A protein surface built from β-strands and short loops poses a double chemical problem. Its exposed nonpolar side chains offer surface to bury, but the backbone groups and polar side chains among them give up water when covered and need new hydrogen-bond partners. The target here, a plastocyanin-like domain-containing protein (the sequence may be a single domain of it), presents such a surface to a 118-residue nanobody. Every structure and binding outcome described below is computed, not measured.

Target sequence: MSMRAFSPSNSTKNIVVSAASQRVNVVNRNSPVTVRIVNNGIATVWLNFGDATVTASLSTSLPIGPGVHEVLTLSPGQDGNLYIAAIAAAATGTIYFTPGEGL

Starting nanobody: QVQLQESGGGLVQPGGSLRLSCIASGRTSDIVFVGWFRQVPGKERTFVSGIFFSGDTRYYVNSVKGRFTISRDRAKNTVYLQMNSLKPEDTAVYYCAALLRYSIHRYWGQGTQVTVSS

Residues are numbered sequentially along each chain, not by an antibody scheme. At the outset, the nanobody's CDR1 and CDR2 cover a largely nonpolar patch around target Leu62, Pro63 and Ile64, its framework meets target Ser59 and Thr60, and its CDR3 runs alongside target Thr73. Each step makes substitutions in the template, the best nanobody so far, and is judged against it.

The first step, F33L, is predicted to impair binding severely. Phe33 in CDR1 rests against target Leu62 and Pro63, whereas the leucine variant cannot be placed reliably on the target. Leucine is nonpolar too, so the loss suggests that the size or flat face of the ring matters.

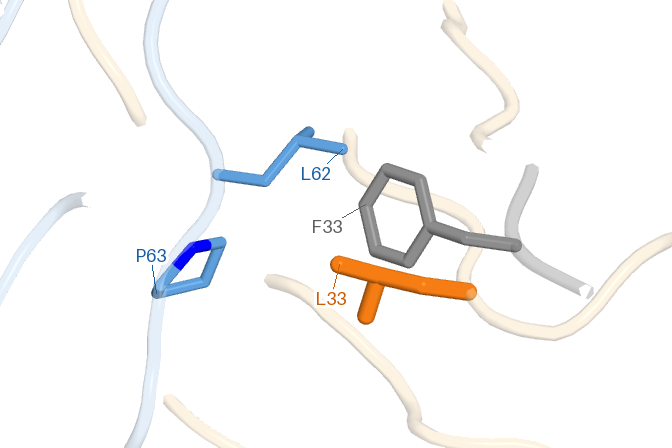
F33L beside target Leu62 and Pro63, with the old side chain gray, the new one orange and target residues blue. Each close-up shows one of several predicted models, with close polar atoms joined by dashes; the text goes by what most predictions agree on, which may be fewer bonds.

V32I+Y102H comes out far behind in the prediction. In the template, Val32 of CDR1 touches target Leu72, while Tyr102 of CDR3 lies against target Pro32 and Thr73 and makes backbone hydrogen bonds to target Thr73 and Ser75. The variant yields no dependable complex, and the effect of the extra carbon at 32 cannot be separated from that of the smaller, more polar ring at 102.

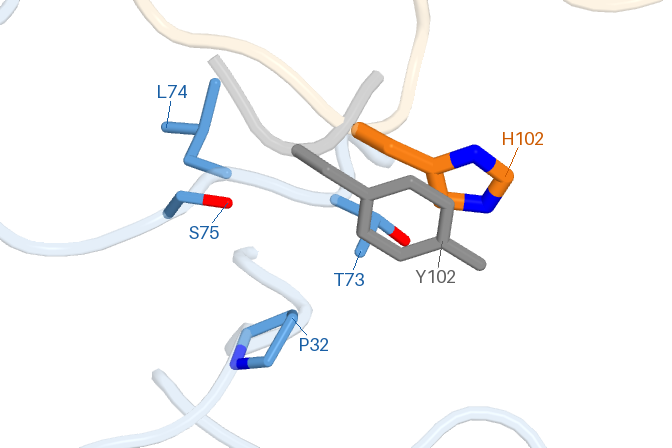
Y102H with target Pro32, Thr73, Leu74 and Ser75.

V32Q+T57R is predicted to improve binding greatly and becomes the template. Gln32 keeps valine's contact with target Leu72, and its longer side chain also reaches target Thr73 and hydrogen-bonds to its backbone. In CDR2, Thr57 only grazed target Glu70; Arg57 forms a salt bridge with it and lies against target Val68. Both substitutions give a polar target group a partner, though their shares of the gain are unknown.

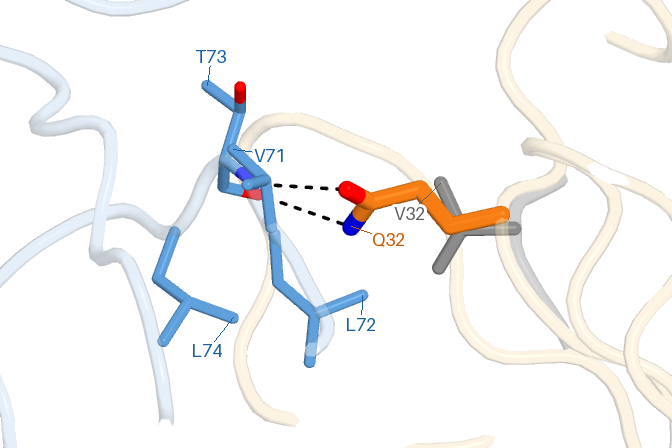
V32Q with target Val71, Leu72, Thr73 and Leu74.

With Q32Y+Y59R, the prediction falls far behind. The pair replaces the newly gained amide and also Tyr59 of CDR2, which covers target Pro63, Ile64 and Gly65 and hydrogen-bonds to the Gly65 backbone and to Glu70. No trustworthy binding arrangement emerges. A bulky ring may crowd position 32, or arginine may cover the nonpolar patch poorly.

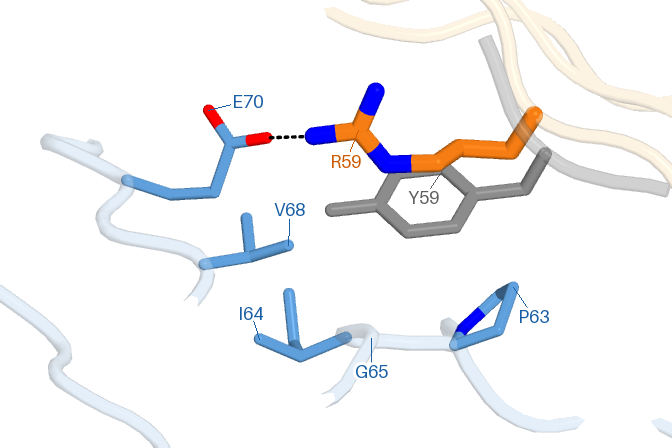
Y59R with target Pro63, Ile64, Gly65, Val68 and Glu70.

F52I+Y59F is likewise predicted to impair binding severely, and its placement is uncertain. Phe52 in CDR2 normally spans target Leu62, Glu70 and Leu72, a reach that isoleucine may lack. Phenylalanine at 59 keeps the ring but gives up the hydroxyl available for hydrogen bonding. Either loss could be responsible.

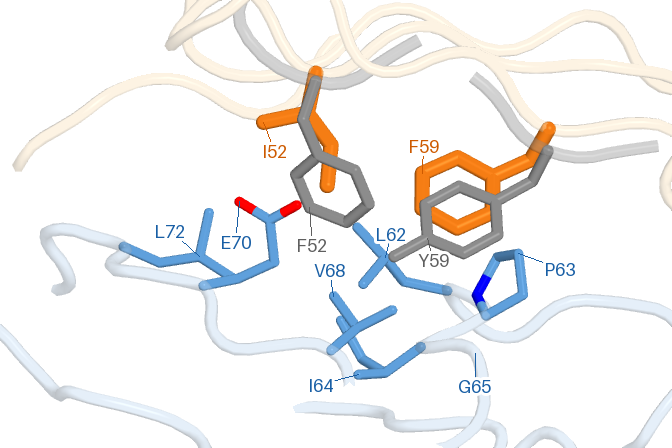
F52I+Y59F with target Leu62, Pro63, Ile64, Gly65, Glu70 and Leu72.

F52R on its own comes out far behind in the prediction, again without a credible complex. An arginine near target Glu70 might seem attractive, but this position also touches target Leu62 and Leu72. Replacing a rigid ring with a flexible, charged chain probably sacrifices that nonpolar fit.

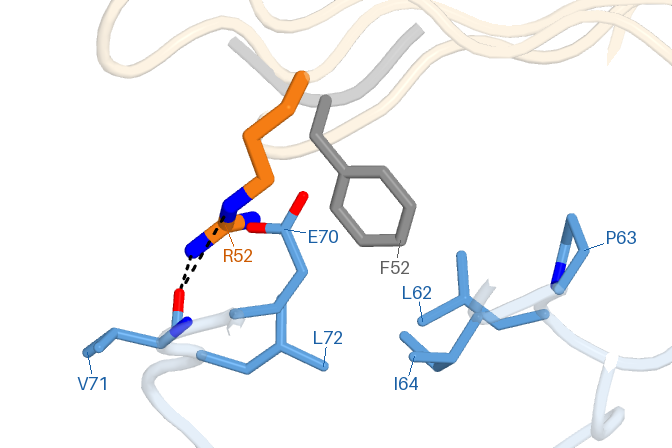
F52R with target Leu62, Glu70 and Leu72.

For I104E, the prediction is a large impairment. Ile104 in CDR3 sits against target Phe49, Gly50 and Leu74, while glutamate only brushes target Phe49 and the stretch from Ser75 to Gly77. The nanobody's Leu99 gains contact with target Leu62, and its Thr46 loses target Ser59. A carboxylate is costly to strip of water, which probably keeps it out of this nonpolar spot.

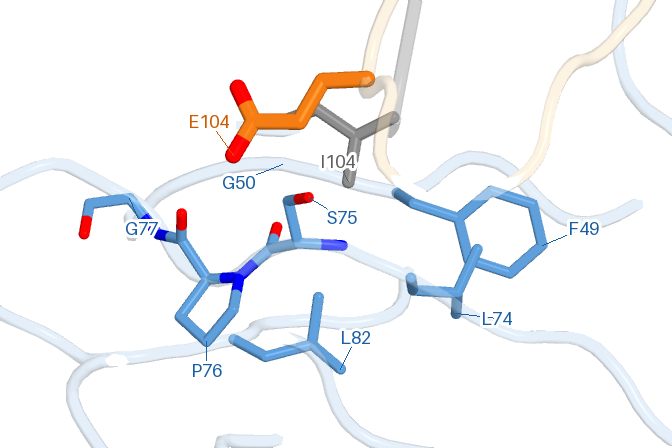
I104E with target Phe49, Gly50, Leu74 and Ser75.

R57I+Y102F is predicted to impair binding. Ile57 scarcely reaches target Glu70, so the salt bridge and the contact with target Val68 are gone. Phe102 preserves tyrosine's contacts with target Pro32 and Thr73 and adds a backbone hydrogen bond to target Ser75, while the nanobody's Phe52 picks up target Pro63. The contacts point to position 57 as the likelier cause.

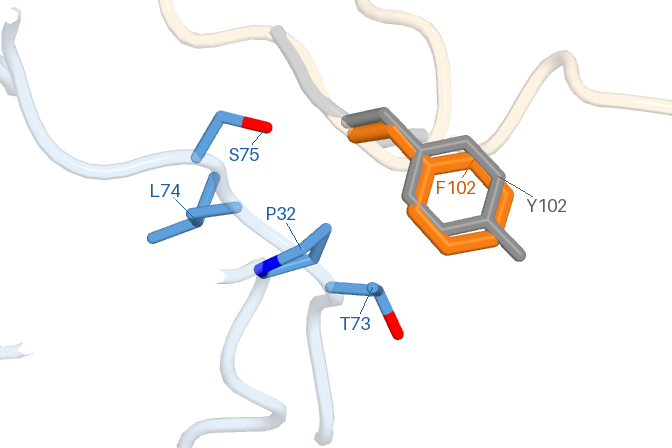
Y102F, made together with R57I, beside target Pro32, Thr73 and Ser75.

Y102F alone comes out level in the prediction, and the template is retained. The ring still lies against target Pro32 and Thr73, and the backbone still pairs with that threonine. The hydroxyl therefore appears dispensable, which assigns the preceding loss mainly to R57I.

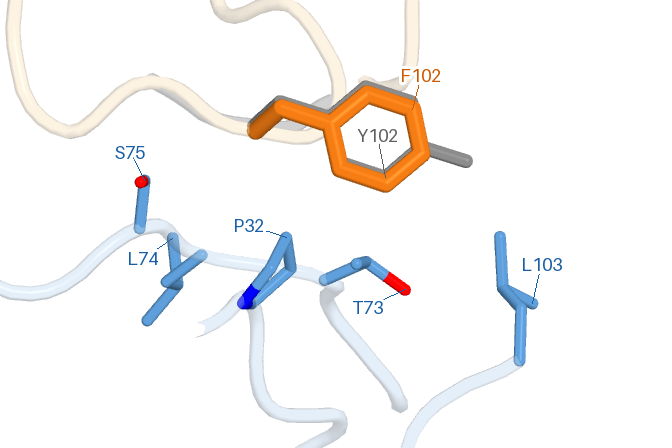
Y102F with target Pro32, Thr73, Leu74 and Ser75.

R101W is predicted to impair binding sharply. Both arginine and tryptophan at this CDR3 position lie against target Thr73, so the contacts do not explain the result. The bulky indole may be hard for the loop to accommodate, but that is conjecture.

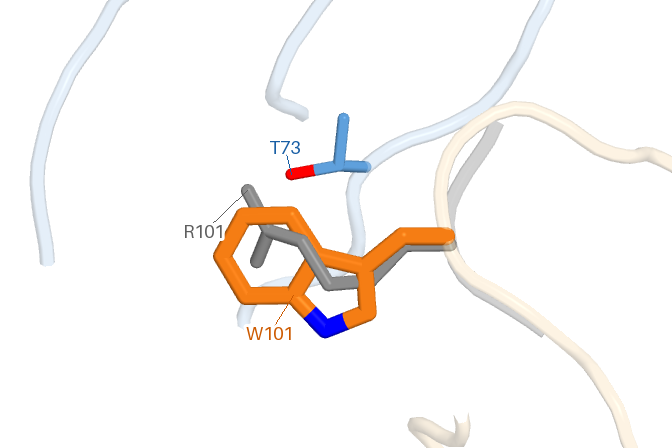
R101W beside target Thr73.

Y102G comes out ahead in the prediction and is carried forward as the template. Removing the ring gives up its contacts with target Pro32 and Thr73, and the nanobody's Gln32 no longer rests against Thr73. Yet Gly102 keeps the backbone pairing with target Thr73 and gains a backbone hydrogen bond to target Ser75. This position seems to work through its main chain, and glycine's conformational freedom may let it settle more comfortably along the strand.

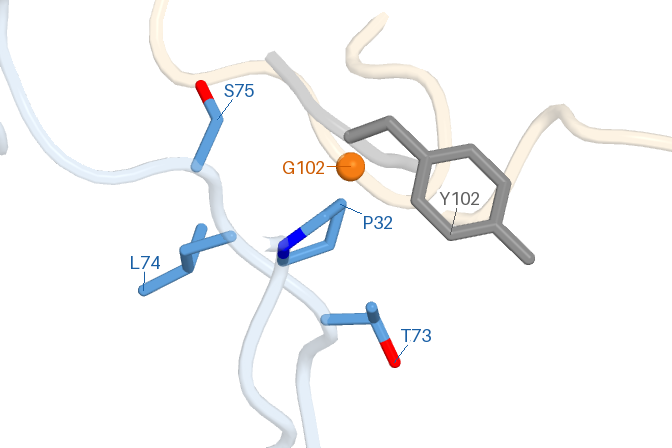
Y102G with target Pro32, Thr73, Leu74 and Ser75.

Y59W+I104A is predicted to impair binding heavily. Trp59 shifts toward target Pro66 and Val68, still touching Gly65 but abandoning Pro63, Ile64 and tyrosine's hydrogen bonds. Ala104 reaches only target Phe49, where isoleucine also met Leu74 and Ser75. The nanobody's Phe52 gains target Ile64, but its Gly102 loses the bond to target Ser75. One side chain may be too large and the other too small.

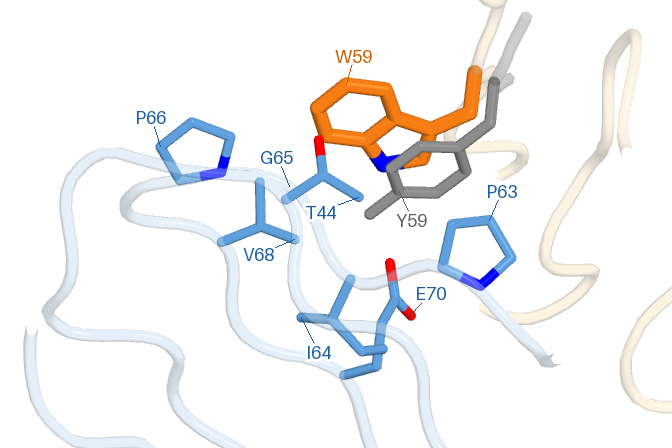
Y59W with target Pro63, Ile64, Gly65, Pro66, Val68 and Glu70.

R101P+G102S comes out behind in the prediction. Pro101 keeps contact with target Thr73 and takes over the backbone bond to target Ser75, but Ser102 loses the pairing with Thr73 and only skims Ser75. Elsewhere, the nanobody's Gln32 and Arg106 gain contacts, while its Tyr59 loses the bond to target Glu70. Both substitutions restrict the backbone, which may pull CDR3 out of register.

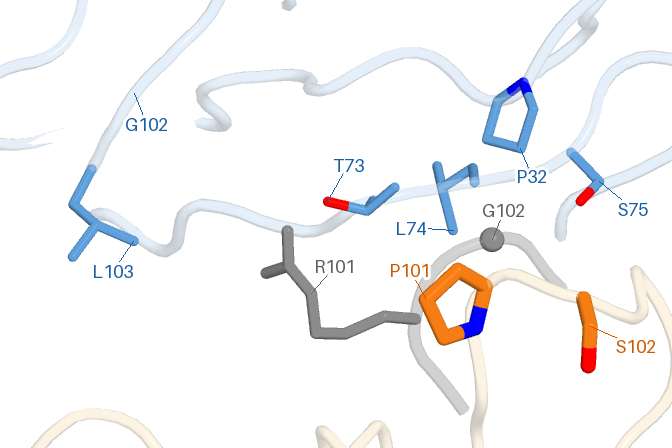
R101P+G102S with target Pro32, Thr73, Leu74 and Ser75.

A large predicted impairment follows from F52L+G102Y. Leu52 still touches target Leu62 and Glu70 but falls short of Leu72. Tyr102 recovers its ring contacts and keeps the backbone bonds, while other contacts shift and the nanobody's Tyr59 lets go of its bond to target Glu70. Restoring tyrosine undoes an earlier gain, and the reduced reach at 52 probably adds to the cost.

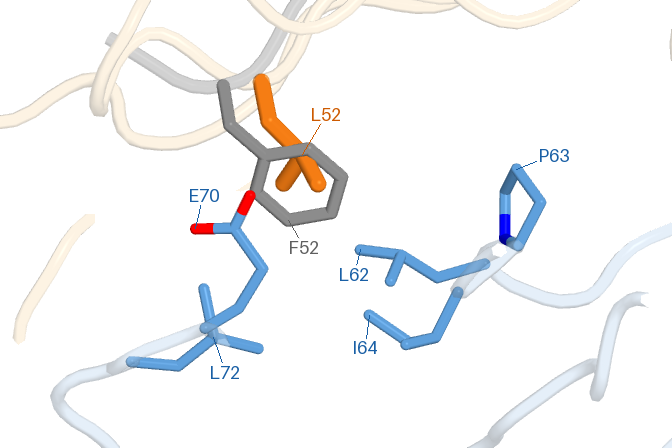
F52L with target Leu62, Glu70 and Leu72.

I104Y+R106F is predicted to impair binding. Tyr104 spreads over target Phe49, Gly50 and Ser75 through Gly77 but leaves Leu74. Arg106 in CDR3 hydrogen-bonded to the backbone of target Thr60, which the phenylalanine side chain cannot do, and the new ring makes only glancing contact. Despite some gains elsewhere, bonds from the nanobody's Tyr59 to target Glu70 and its Gly102 to target Ser75 also disappear. Broader coverage apparently does not repay these losses.

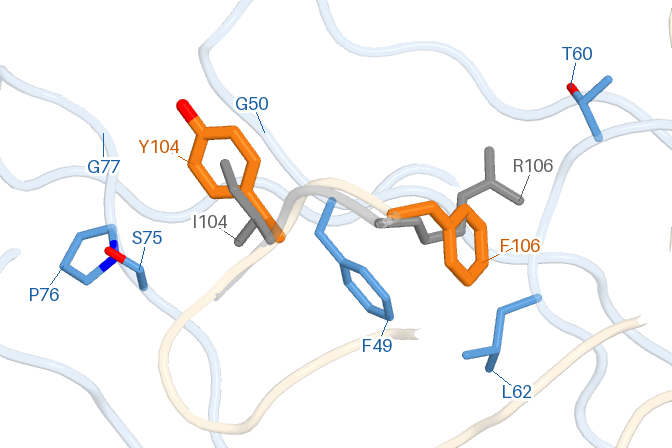
I104Y+R106F with target Phe49, Gly50, Thr60, Leu62 and Ser75.

F52I+S103M comes out far behind in the prediction. Ile52 retains only target Glu70, losing both Leu62 and Leu72, and the nanobody's Tyr59 slips off target Gly65. Met103 in CDR3, like the serine before it, hardly engages target Thr73 through Ser75. Position 52 is thus the more plausible cause, in keeping with every other removal of its ring.

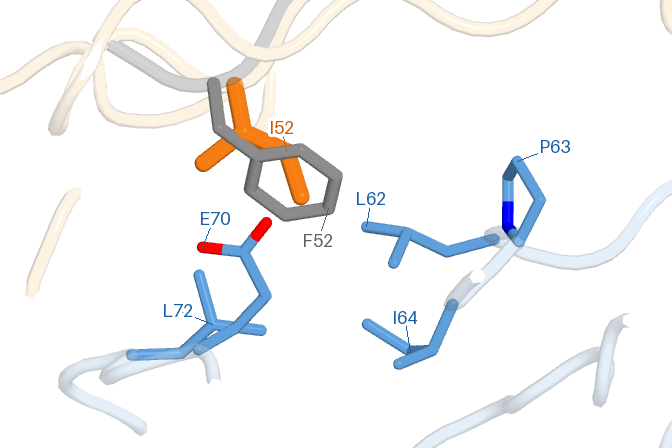
F52I with target Leu62, Glu70 and Leu72.

Q32V+G102S is predicted to impair binding severely, leaving no reliable model of the complex. Valine cannot supply Gln32's side-chain hydrogen bond to the backbone of target Thr73, and serine may disturb Gly102's pairing with the same residue. The pair may therefore loosen the hold of both CDR1 and CDR3 on this strand.

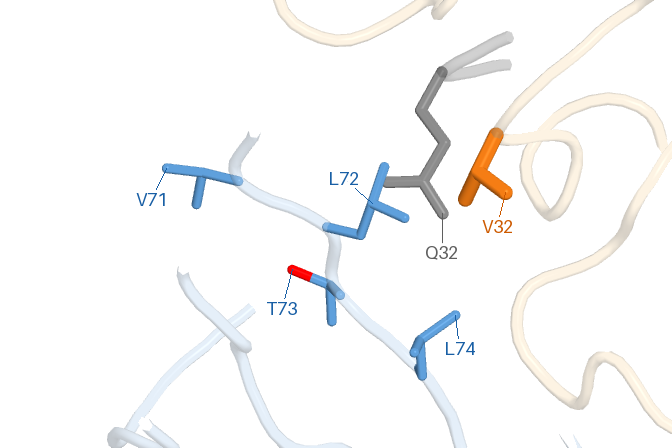
Q32V with target Val71, Leu72, Thr73 and Leu74.

G55T+S103Q is predicted to improve binding and becomes the template. Gly55 in CDR2 had no lasting contact, whereas Thr55 lies against target Glu70 and hydrogen-bonds to it. The nanobody's Arg57 and Tyr59 also close in on that glutamate, and its Phe52 gains target Ile64. Gln103 remains as marginal as serine near target Thr73 through Ser75. The contacts suggest Thr55 as the source of the gain, although it is not tested alone.

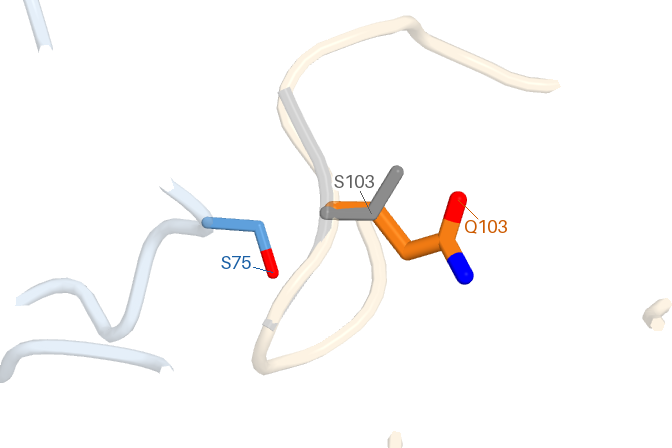
S103Q beside target Ser75.

R57N+R101L leaves predicted binding essentially unchanged, so the template stands. Asn57 loses the salt bridge and the contact with target Val68, but hydrogen-bonds to target Glu70 and, like arginine, to the backbone of target His69. Leu101 gives up arginine's hydrogen bond and close contact with target Thr73. Neither positive charge seems essential in this setting, perhaps because Glu70 still has neutral partners.

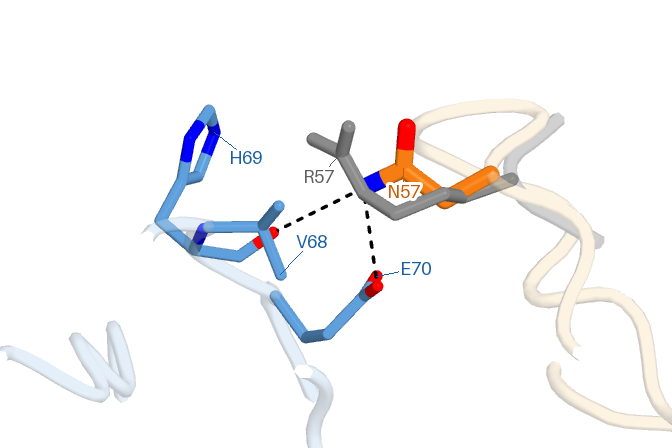
R57N with target Val68, His69 and Glu70.

The best design overall carries V32Q+G55T+T57R+Y102G+S103Q. It is predicted to bind far better than the starting nanobody, and its interface is modelled with confidence.

Final nanobody: QVQLQESGGGLVQPGGSLRLSCIASGRTSDIQFVGWFRQVPGKERTFVSGIFFSTDRRYYVNSVKGRFTISRDRAKNTVYLQMNSLKPEDTAVYYCAALLRGQIHRYWGQGTQVTVSS

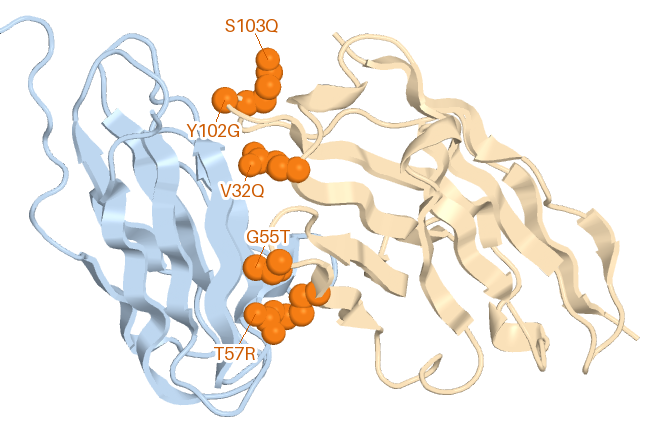
The whole final complex, with the target pale blue, the nanobody pale orange and side chains that differ from the start as orange spheres.

For this target, the predictions favor an aromatic center with well-matched polar groups around it. The nanobody's Phe33 and Phe52 cover target Leu62, with Phe52 extending to Ile64 and Leu72, and its Tyr59 combines ring contacts at target Pro63 and Ile64 with hydrogen bonding. Target Glu70 is best met by hydrogen-bond donors: threonine at nanobody position 55, tyrosine at 59, and arginine, or possibly asparagine, at 57. The backbone of target Thr73 suits glutamine at nanobody position 32 and main-chain pairing with glycine at 102. The nanobody's Ile104 supplies a mid-sized nonpolar group for target Phe49 and Leu74, while its Phe47 and Arg106 bond to the backbone at target Ser59 and Thr60.

The predictions disfavor giving up the rings at nanobody positions 33 and 52, placing isoleucine at 57, tryptophan at 101 or an acid at 104, and changes that disturb the pairing of CDR3 with the target strand. The preference for Tyr59 is less certain, since it was only ever replaced alongside another substitution.